# Binder replacements against a bacterial DUF4440 domain-containing protein

Target sequence: MTYRSRFSALLLPFALLASTPHVEQPLEVVMSPAEQELRSLLATYETSLNAGDAARIEQLYAEDGVFMPAGFPTASGRSAVRGAYDAVFANIRIAIHFTVDELTVKGDVAYARTHSAGTATVVATGASGPEANRELFIFSRGANGWKIARYMFNKES

Starting binder sequence: MSRELTKEEKELRKEFLKEAAEIAKRKGFNLSRLGFLGGKLNKAIDKYPLEEAKKIGKEILKEFEKL

This is the structural model for those sequences.
């Protein structure tokens, strides 16, 4: 626990020894190891997406992971998942931020509900426009840590 | 697509993505949807002569307009 000192003494006569008010330290908020790992996974997904790093993204998926992008065919398994991200990044540069609305851990399974906002740019033309989605991630924990088991998104409006 | 595109193939792809972006903006779609459409066109460019790939690109855009 880190101690913080706050206040000076009141304007009373100096005969009172000036003392710092006793401040009861708040309890530290501690995220579980699983929650910490999952938030780190989501941050890495965001960074990798914005870098166009399909190889890094592929490694975040479970071997049997499934990607369900709105309006596009379902990609099932790491090979198909990699191909879907390769196709996107060949044509589109993405710059978005994810906000975690809910993260729930249930043993070796977890889920996150998120929303995202930012921009996408067409690489060949430089045309850009807003990107916004809501997302559902399902995670599973295996021998190699937490992985994306299922991921889908759509536009809310 | 791993091979080097010809100048004509690059121009086809650029005009396709320009039109697709205009459609997406009119419909209020995220521009990231163009990634998949670009992938479909790339497959057509790899498989067919340029004039047939152009026809396929027009059909892809026609279907996109219907969404």
């Amino acid at each position: 626990m880190t101690y913080r000192s706050r206040f000076s003494a009141l304007l009373l006569p100096f005969a009172l020894l000036a003392s710092t008010p006793h401040v009861e330290q708040p309890l530290e908020v501690v995220m579980s190891p699983a929650e910490q790992e999952l938030r780190s996974l989501l941050a890495t997904y965001e960074t990798s997406l914005n870098a166009g790093d399909a190889a890094r993204i592929e490694q975040l998926y479970a071997e049997d992971g499934v990607f369900m992008p709105a309006g596009f065919p379902t990609a099932s398994g790491r090979s198909a998942v990699r191909g879907a991200y390769d196709a996107v990044f060949a044509n589109i540069r993405i710059a978005i931020h994810f906000t975690v609305d809910e993260l729930t851990v249930k043993g070796d399974v977890a889920y996150a509900r998120t929303h995202s906002a930012g921009t996408a740019t067409v690489v060949a033309t430089g045309a850009s426009g807003p990107e916004a989605n809501r997302e559902l991630f399902i995670f599973s924990r295996g021998a190699n840590g937490w992985k994306i088991a299922r991921y889908m998104f759509n536009k809310e409006s | 697509m791993s091979r080097e595109l010809t100048k004509e193939e690059k121009e086809l792809r650029k005009e396709f993505l320009k039109e697709a972006a205009e459609i997406a903006k009119r419909k209020g779609f995220n521009l990231s949807r163009l990634g998949f459409l670009g992938g479909k066109l790339n497959k057509a460019i790899d498989k067919y002569p340029l004039e047939e790939a152009k026809k396929i690109g027009k059909e892809i855009l026609k279907e996109f307009e219907k969404l």

All structures and outcomes here are computed predictions; no binding has been measured.

## Leu17→Arg and Leu31→Ala

What is the expected binding outcome of Leu17→Arg with Leu31→Ala in the starting binder?

Prediction: Probably much weaker binding. Originally, Leu17 in binder helix 1 packs against target Val122, while Leu31 in helix 2 rests on target Ser128 and hydrogen-bonds through its backbone to Glu131. The mutant cannot be placed reliably on the target. Introducing charge beside valine and shortening a packing side chain are both plausible costs. The starting binder remains the template, the best design so far.

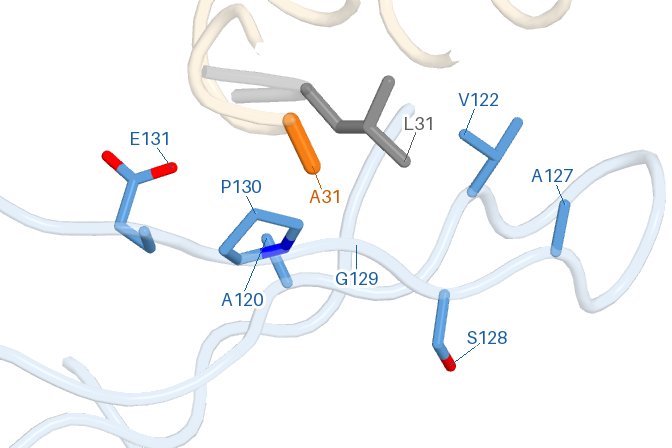
Leu31→Ala near target Val122, Ser128 and Glu131, with the old side chain gray, the new one orange and target residues blue. Dashes in these pictures mark polar contacts in a single prediction; only those that persist from model to model count as bonds in the text.

## Leu17→Met and Arg33→Ala

If Leu17→Met and Arg33→Ala were adopted, would they be worth keeping for binding purposes?

Prediction: Yes, modelled binding improves greatly. Met17 keeps the contact with target Val122 and also reaches Asn91. In helix 2, Ala33 packs against target Phe72 as arginine did, and binder Gly28 gains a backbone hydrogen bond to target Lys155. Methionine's flexible reach may help, as may shedding a bulky charged group, but their contributions cannot be separated. This mutant becomes the template.

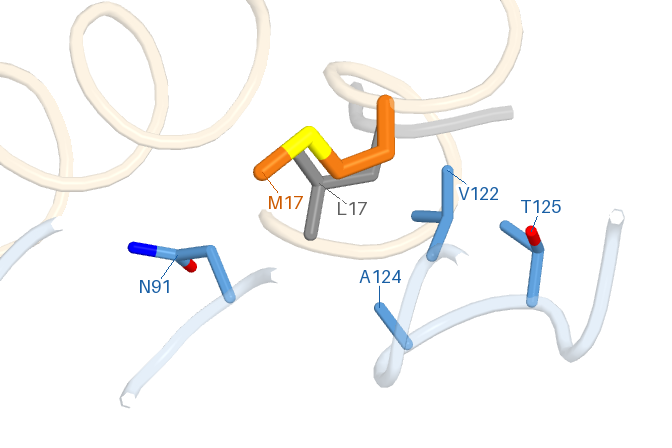
Leu17→Met near target Asn91, Val122 and Ala124.

## Phe29→Leu and Phe36→Met

Do Phe29→Leu and Phe36→Met make this a weaker binder?

Prediction: Yes, much weaker. Binder loop position 29 only grazes target Lys155 either way. In helix 2, Phe36 lies against target Phe67, Pro69, Phe72 and Val88; methionine reaches Ala84 but gives up Phe67 and Pro69. Binder Leu31 also loses its backbone hydrogen bond. A broad ring probably suits this hydrophobic patch better than a thin chain. The template stands.

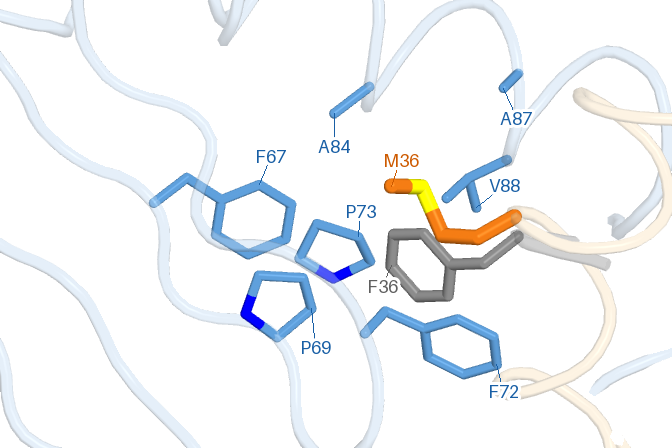
Phe36→Met among target Phe67, Pro69, Phe72, Ala84 and Val88.

## Asn30→Phe and Leu34→Met

What is the expected binding outcome of Asn30→Phe with Leu34→Met?

Prediction: Probably greatly diminished binding. Binder loop residue Asn30 hydrogen-bonds to target Asn133 and the Ala132 backbone. Phenylalanine retains the packing against target Glu131 and Lys155, but its ring cannot replace those bonds, a likely cost. Position 34 in helix 2 stays marginal, and binder Gly28 loses its hydrogen bond. Neither replacement is kept.

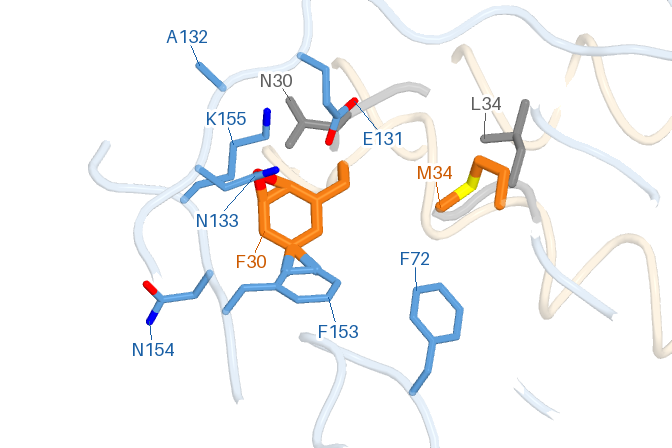
Asn30→Phe and Leu34→Met with target Glu131, Ala132, Asn133 and Lys155.

## Lys18→Arg and Asn30→Phe

Would Lys18→Arg and Asn30→Phe be worth adopting for binding?

Prediction: No, modelled binding declines sharply. In helix 1, Arg18 skims target Thr125 just as lysine does. Phe30 now spreads over target Pro130, Glu131, Ala132 and Lys155, again without asparagine's hydrogen bonds. A similar decline with a different companion replacement points toward position 30. The template is unchanged.

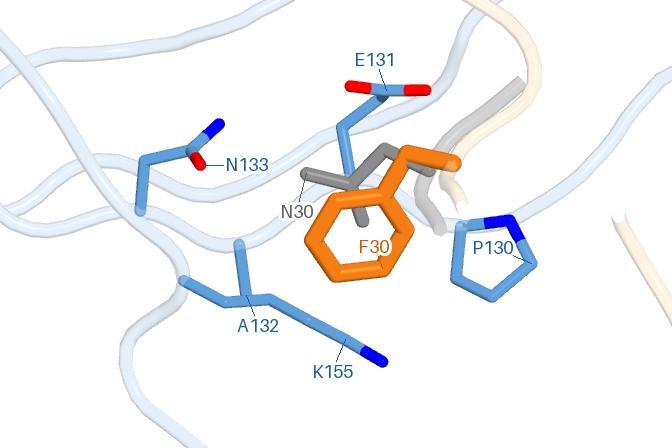
Asn30→Phe beside target Pro130, Glu131, Ala132, Asn133 and Lys155.

## Leu34→Val, Phe36→Met and Phe64→Tyr

Do Leu34→Val, Phe36→Met and Phe64→Tyr weaken the binder?

Prediction: Yes, greatly. Leu34 brushes target Ile92 and Val122, valine only Ile92. Position 64 in helix 3 has no lasting target contact with either ring. Met36 again trades target Phe67 and Pro69 for Ala84, making it the likeliest cause, though effects on the binder's fold remain possible. The template stays.

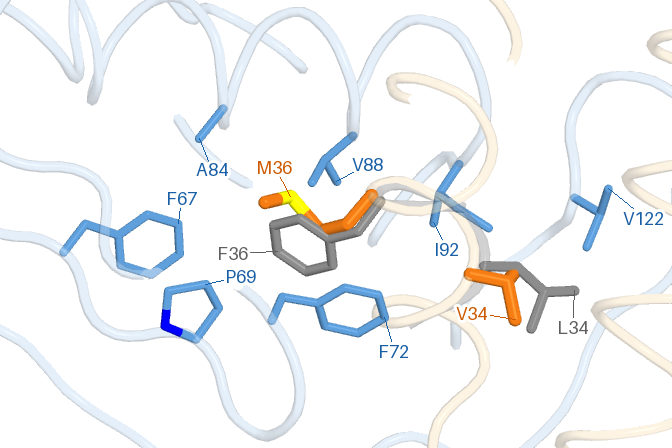
Phe36→Met and Leu34→Val near target Phe67, Pro69, Phe72, Val88 and Ile92.

## Lys14→Arg, Leu34→Lys and Phe36→Val

What is the expected binding outcome of Lys14→Arg, Leu34→Lys and Phe36→Val?

Prediction: Probably much poorer binding. No dependable complex emerges. Lys14 in helix 1 only skims target Ala124 and Thr125, and arginine preserves its charge. The other replacements look more disruptive: Lys34 puts charge where leucine borders target Ile92 and Val122, and Val36 is probably too short to cover the aromatic patch. None is carried forward.

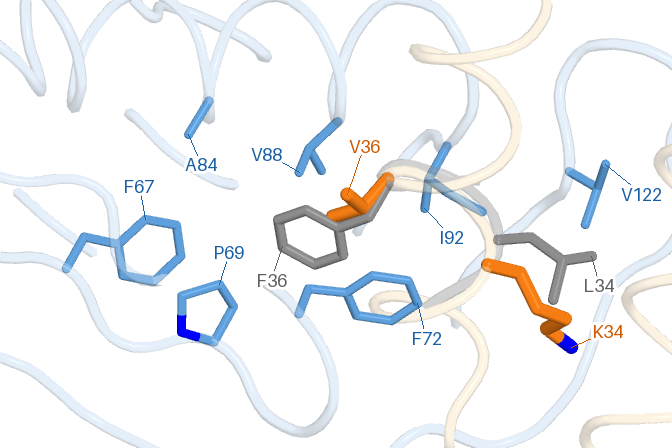
Phe36→Val and Leu34→Lys with target Phe67, Phe72, Val88, Ile92 and Val122.

## Lys14→Gln, Gly35→Ser and Leu67→Phe

If Lys14→Gln, Gly35→Ser and Leu67→Phe were adopted, would binding benefit?

Prediction: No, it is expected to fall steeply. Gln14 gains a hydrogen bond to the target Ala124 backbone, while the binder's terminal residue 67 loses its faint contact with target Gly71. In helix 2, Ser35 packs against target Phe72 and Val88 in place of glycine's backbone bond to Asn91.

Binder Leu31 and Phe36 pick up target Gly129 and Pro73, but lose the Glu131 bond and Phe67 contact respectively, and binder Ala33 leaves Phe72. Even a small side chain at 35 may displace the helix. The template is retained.

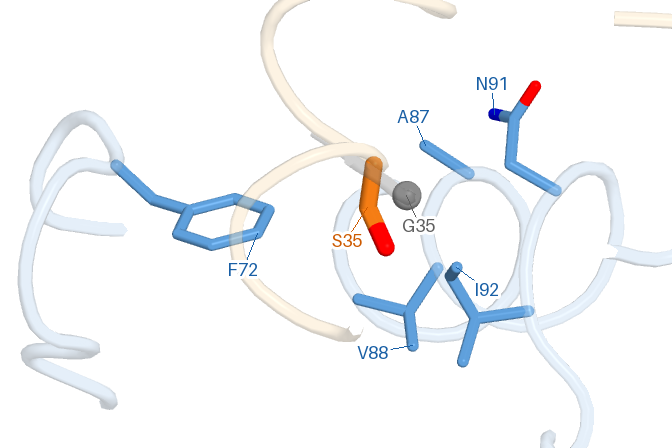
Gly35→Ser near target Phe72, Val88 and Asn91.

## Arg13→Ala, Asn42→Gly and Phe64→Ala

Do Arg13→Ala, Asn42→Gly and Phe64→Ala make a weaker binder?

Prediction: Yes, far weaker. Arg13 in helix 1 and Asn42 in helix 2 lose their light contacts with target Ala90 and Asn91, while binder Leu31 and Phe36 gain target Ala120 and Ala84. These shifts hardly explain the decline. Glycine within a helix and removal of the Phe64 ring may instead destabilize the binder. The template stands.

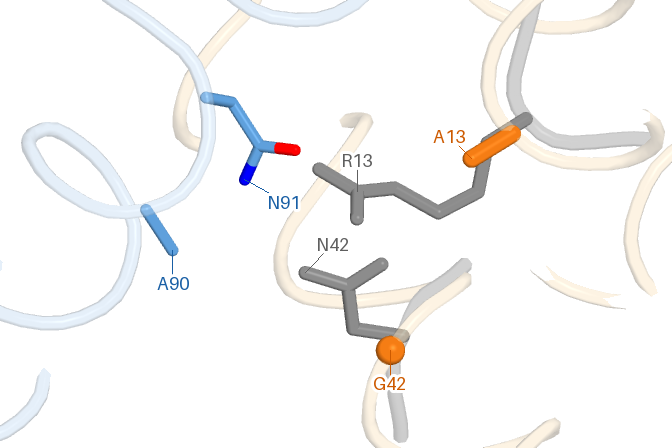
Arg13→Ala and Asn42→Gly beside target Ala90 and Asn91.

## Ser32→Met, Leu34→Tyr and Gly38→Gln

What is the expected binding outcome of Ser32→Met, Leu34→Tyr and Gly38→Gln?

Prediction: Probably severely diminished binding. The mutant has no trustworthy bound arrangement. Ser32 hydrogen-bonds to target Glu131 through both backbone and side chain, and methionine lacks its hydroxyl. Leu34 and Gly38 lightly touch target Ile92 and Asn91 respectively. Enlarging all these helix 2 residues may crowd the interface. The replacements are dropped.

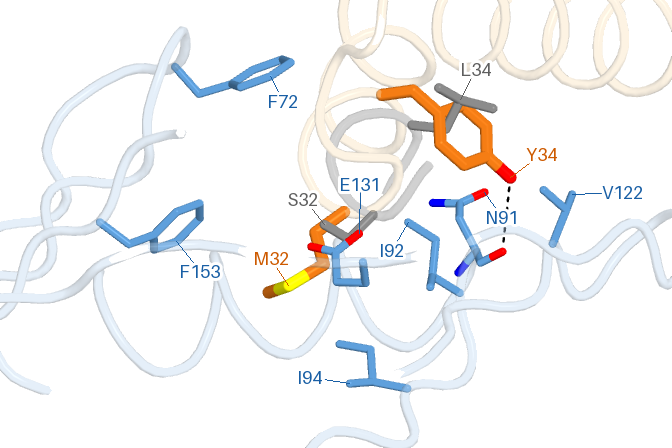
Ser32→Met and Leu34→Tyr with target Ile92, Val122 and Glu131.

## Lys14→Asp and Lys18→Ile

Would Lys14→Asp and Lys18→Ile be worth keeping for binding?

Prediction: No, modelled binding drops markedly. Asp14 grazes target Ala124 and Thr125 as lysine does, and Ile18 firms up the contact with Thr125. The contacts leave the decline unexplained, although exchanging these lysines could upset charge interactions within the glutamate-rich helix 1. The template is unchanged.

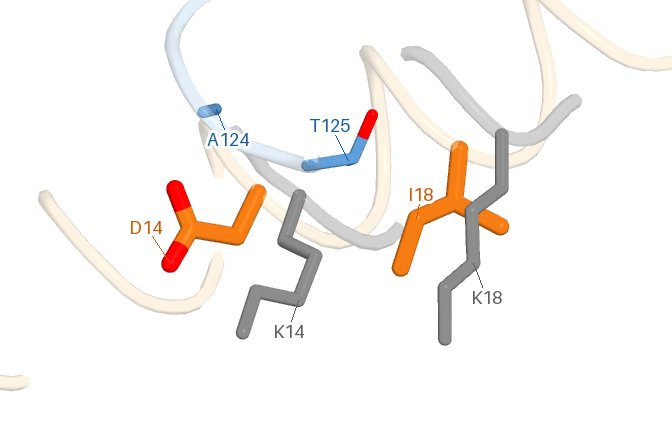
Lys14→Asp and Lys18→Ile beside target Ala124 and Thr125.

## Asn30→Phe, Leu31→Phe and Ala33→Gly

Do Asn30→Phe, Leu31→Phe and Ala33→Gly weaken this binder?

Prediction: Yes, by a wide margin. Phe30 turns toward target Ala70, Phe72 and Phe153, and Phe31 extends to target Ala120, Val122 and Gly129. However, the Asn30 hydrogen bonds disappear, as does binder Gly35's, and Gly33 scarcely reaches target Phe72. Extra hydrophobic contact apparently cannot compensate for these losses. The template stays.

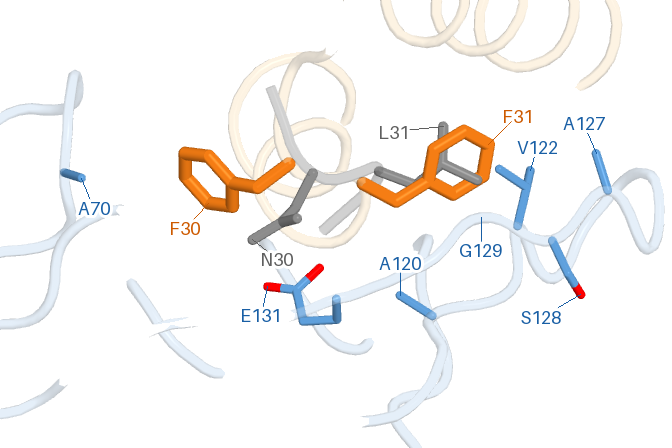
Leu31→Phe and Asn30→Phe near target Ala70, Ala120, Val122, Ser128 and Glu131.

## Leu31→Ile and Phe36→Val

What is the expected binding outcome of Leu31→Ile with Phe36→Val?

Prediction: Probably much weaker binding. Ile31 loses leucine's packing on target Ser128 and its backbone bond to Glu131, while Val36 holds only target Phe72. Binder Asn30 gains a hydrogen bond to Glu131, but binder Gly28 and Gly35 lose theirs. Both new side chains branch close to the backbone, which may suit this helix and its packing poorly. Neither is kept.

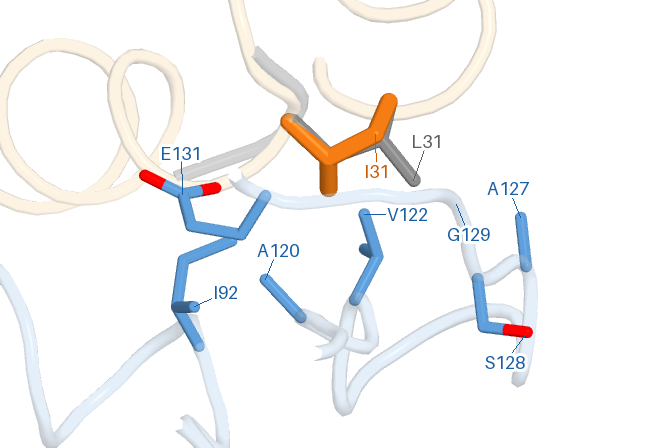
Leu31→Ile near target Ile92, Val122, Ser128 and Glu131.

## Leu31→Phe and Ala33→Thr

If Leu31→Phe and Ala33→Thr were adopted, would they help binding?

Prediction: No, a large decline is expected. Thr33 still packs against target Phe72. Phe31 covers more of the target strands, including Ala120, Val122 and Ala127, but its backbone bond moves from Glu131 to Pro130. Binder Asn30 leaves target Lys155, and Gly35 loses its hydrogen bond. The larger ring may shift the start of helix 2. The template is retained.

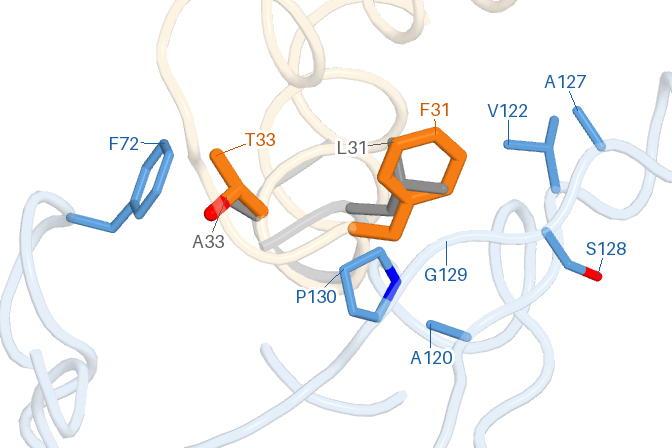
Leu31→Phe and Ala33→Thr with target Phe72, Val122, Ser128 and Pro130.

## Ala33→Met and Gly35→Gln

Do Ala33→Met and Gly35→Gln make this a weaker binder?

Prediction: Yes, much weaker. No convincing complex forms. In the template, Ala33 meets target Phe72 and the Gly35 backbone bonds to target Asn91. Position 33 accommodates arginine in the starting complex, so crowding at 35 seems the likelier problem, as the serine mutant also suggests. Both replacements are dropped.

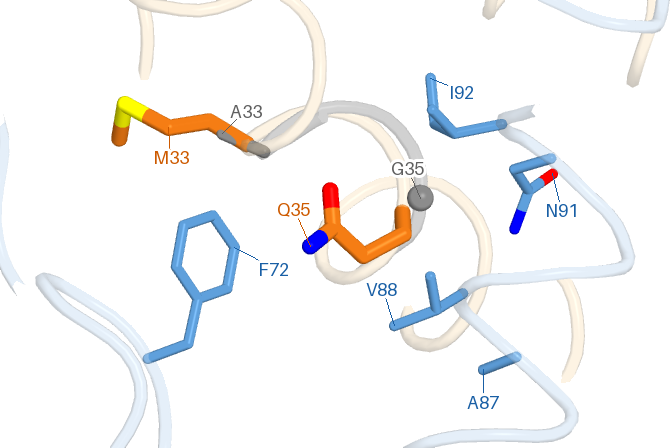
Gly35→Gln and Ala33→Met near target Phe72, Val88 and Asn91.

## Lys14→Ile and Asn42→Asp

What is the expected binding outcome of Lys14→Ile with Asn42→Asp?

Prediction: Probably improved binding. Ile14 packs against target Ala124, which lysine only skims, pairing nonpolar groups. Asp42 turns a faint contact with target Asn91 into a hydrogen bond, its carboxylate being a good acceptor. Together these may outweigh the loss of binder Gly35's bond to Asn91. This mutant becomes the template.

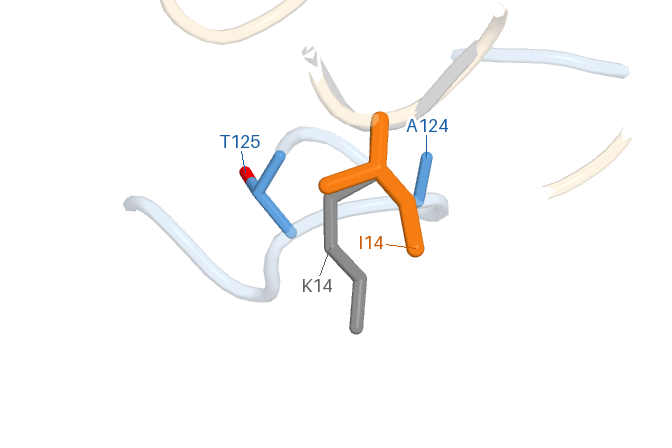
Lys14→Ile beside target Ala124 and Thr125.

## Met17→Phe, Ala21→Thr and Leu67→Arg

Would Met17→Phe, Ala21→Thr and Leu67→Arg be worth keeping for binding?

Prediction: Yes, modelled binding improves. Phe17 retains target Asn91 and Val122 and adds Ala124, which binder Ile14 no longer packs against. Thr21 in helix 1 newly brushes target Val122 and Ala127. Where Leu67 merely grazes target Gly71, arginine hydrogen-bonds to that backbone and lies against Phe72.

Binder Lys25 also gains a bond to the target Ser128 backbone, and Leu31 adds target Gly129. The broader ring and arginine's long, hydrogen-donating side chain plausibly help, though no replacement is isolated. All are kept.

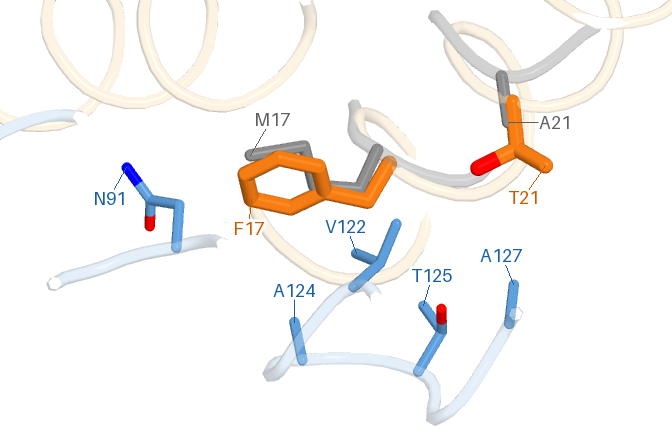
Met17→Phe and Ala21→Thr near target Asn91, Val122, Ala124 and Ala127.

## The resulting binder

The best design carries Lys14→Ile, Leu17→Phe, Ala21→Thr, Arg33→Ala, Asn42→Asp and Leu67→Arg. It has a confidently modelled interface and is predicted to bind far better than the starting binder.

Final binder sequence: MSRELTKEEKELRIEFFKEATEIAKRKGFNLSALGFLGGKLDKAIDKYPLEEAKKIGKEILKEFEKR

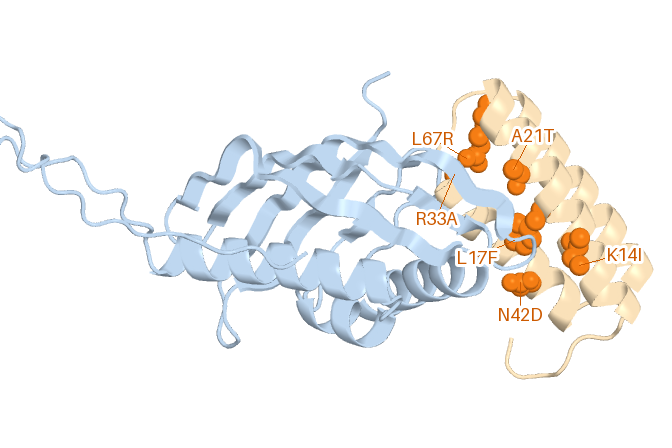
The final complex, with the target pale blue, the binder pale orange and side chains differing from the start as orange spheres.

## What this target wants from a binder

The predictions favor phenylalanine at binder position 36, covering target Phe67, Pro69, Phe72 and Val88, with binder Ala33 and Leu37 also against Phe72. They favor a large hydrophobic residue at 17, over target Val122, and leucine at 31, against target Ser128 and Gly129.

Hydrogen bonds surround this packing. Binder Asn30, Ser32 and the Leu31 backbone engage target Glu131 through Asn133. Binder Arg13, Asp42 and the Gly35 backbone engage target Asn91 in the final model, while binder Lys25 and Arg67 reach exposed target backbone.

Although every mutant combines replacements, the predictions argue against losing the ring at 36, replacing the small polar residues at 30 and 32 with hydrophobic ones, reshaping Leu31 or Leu34, and adding a side chain at 35. They favor extending contacts at the edges while preserving the close fit of helix 2.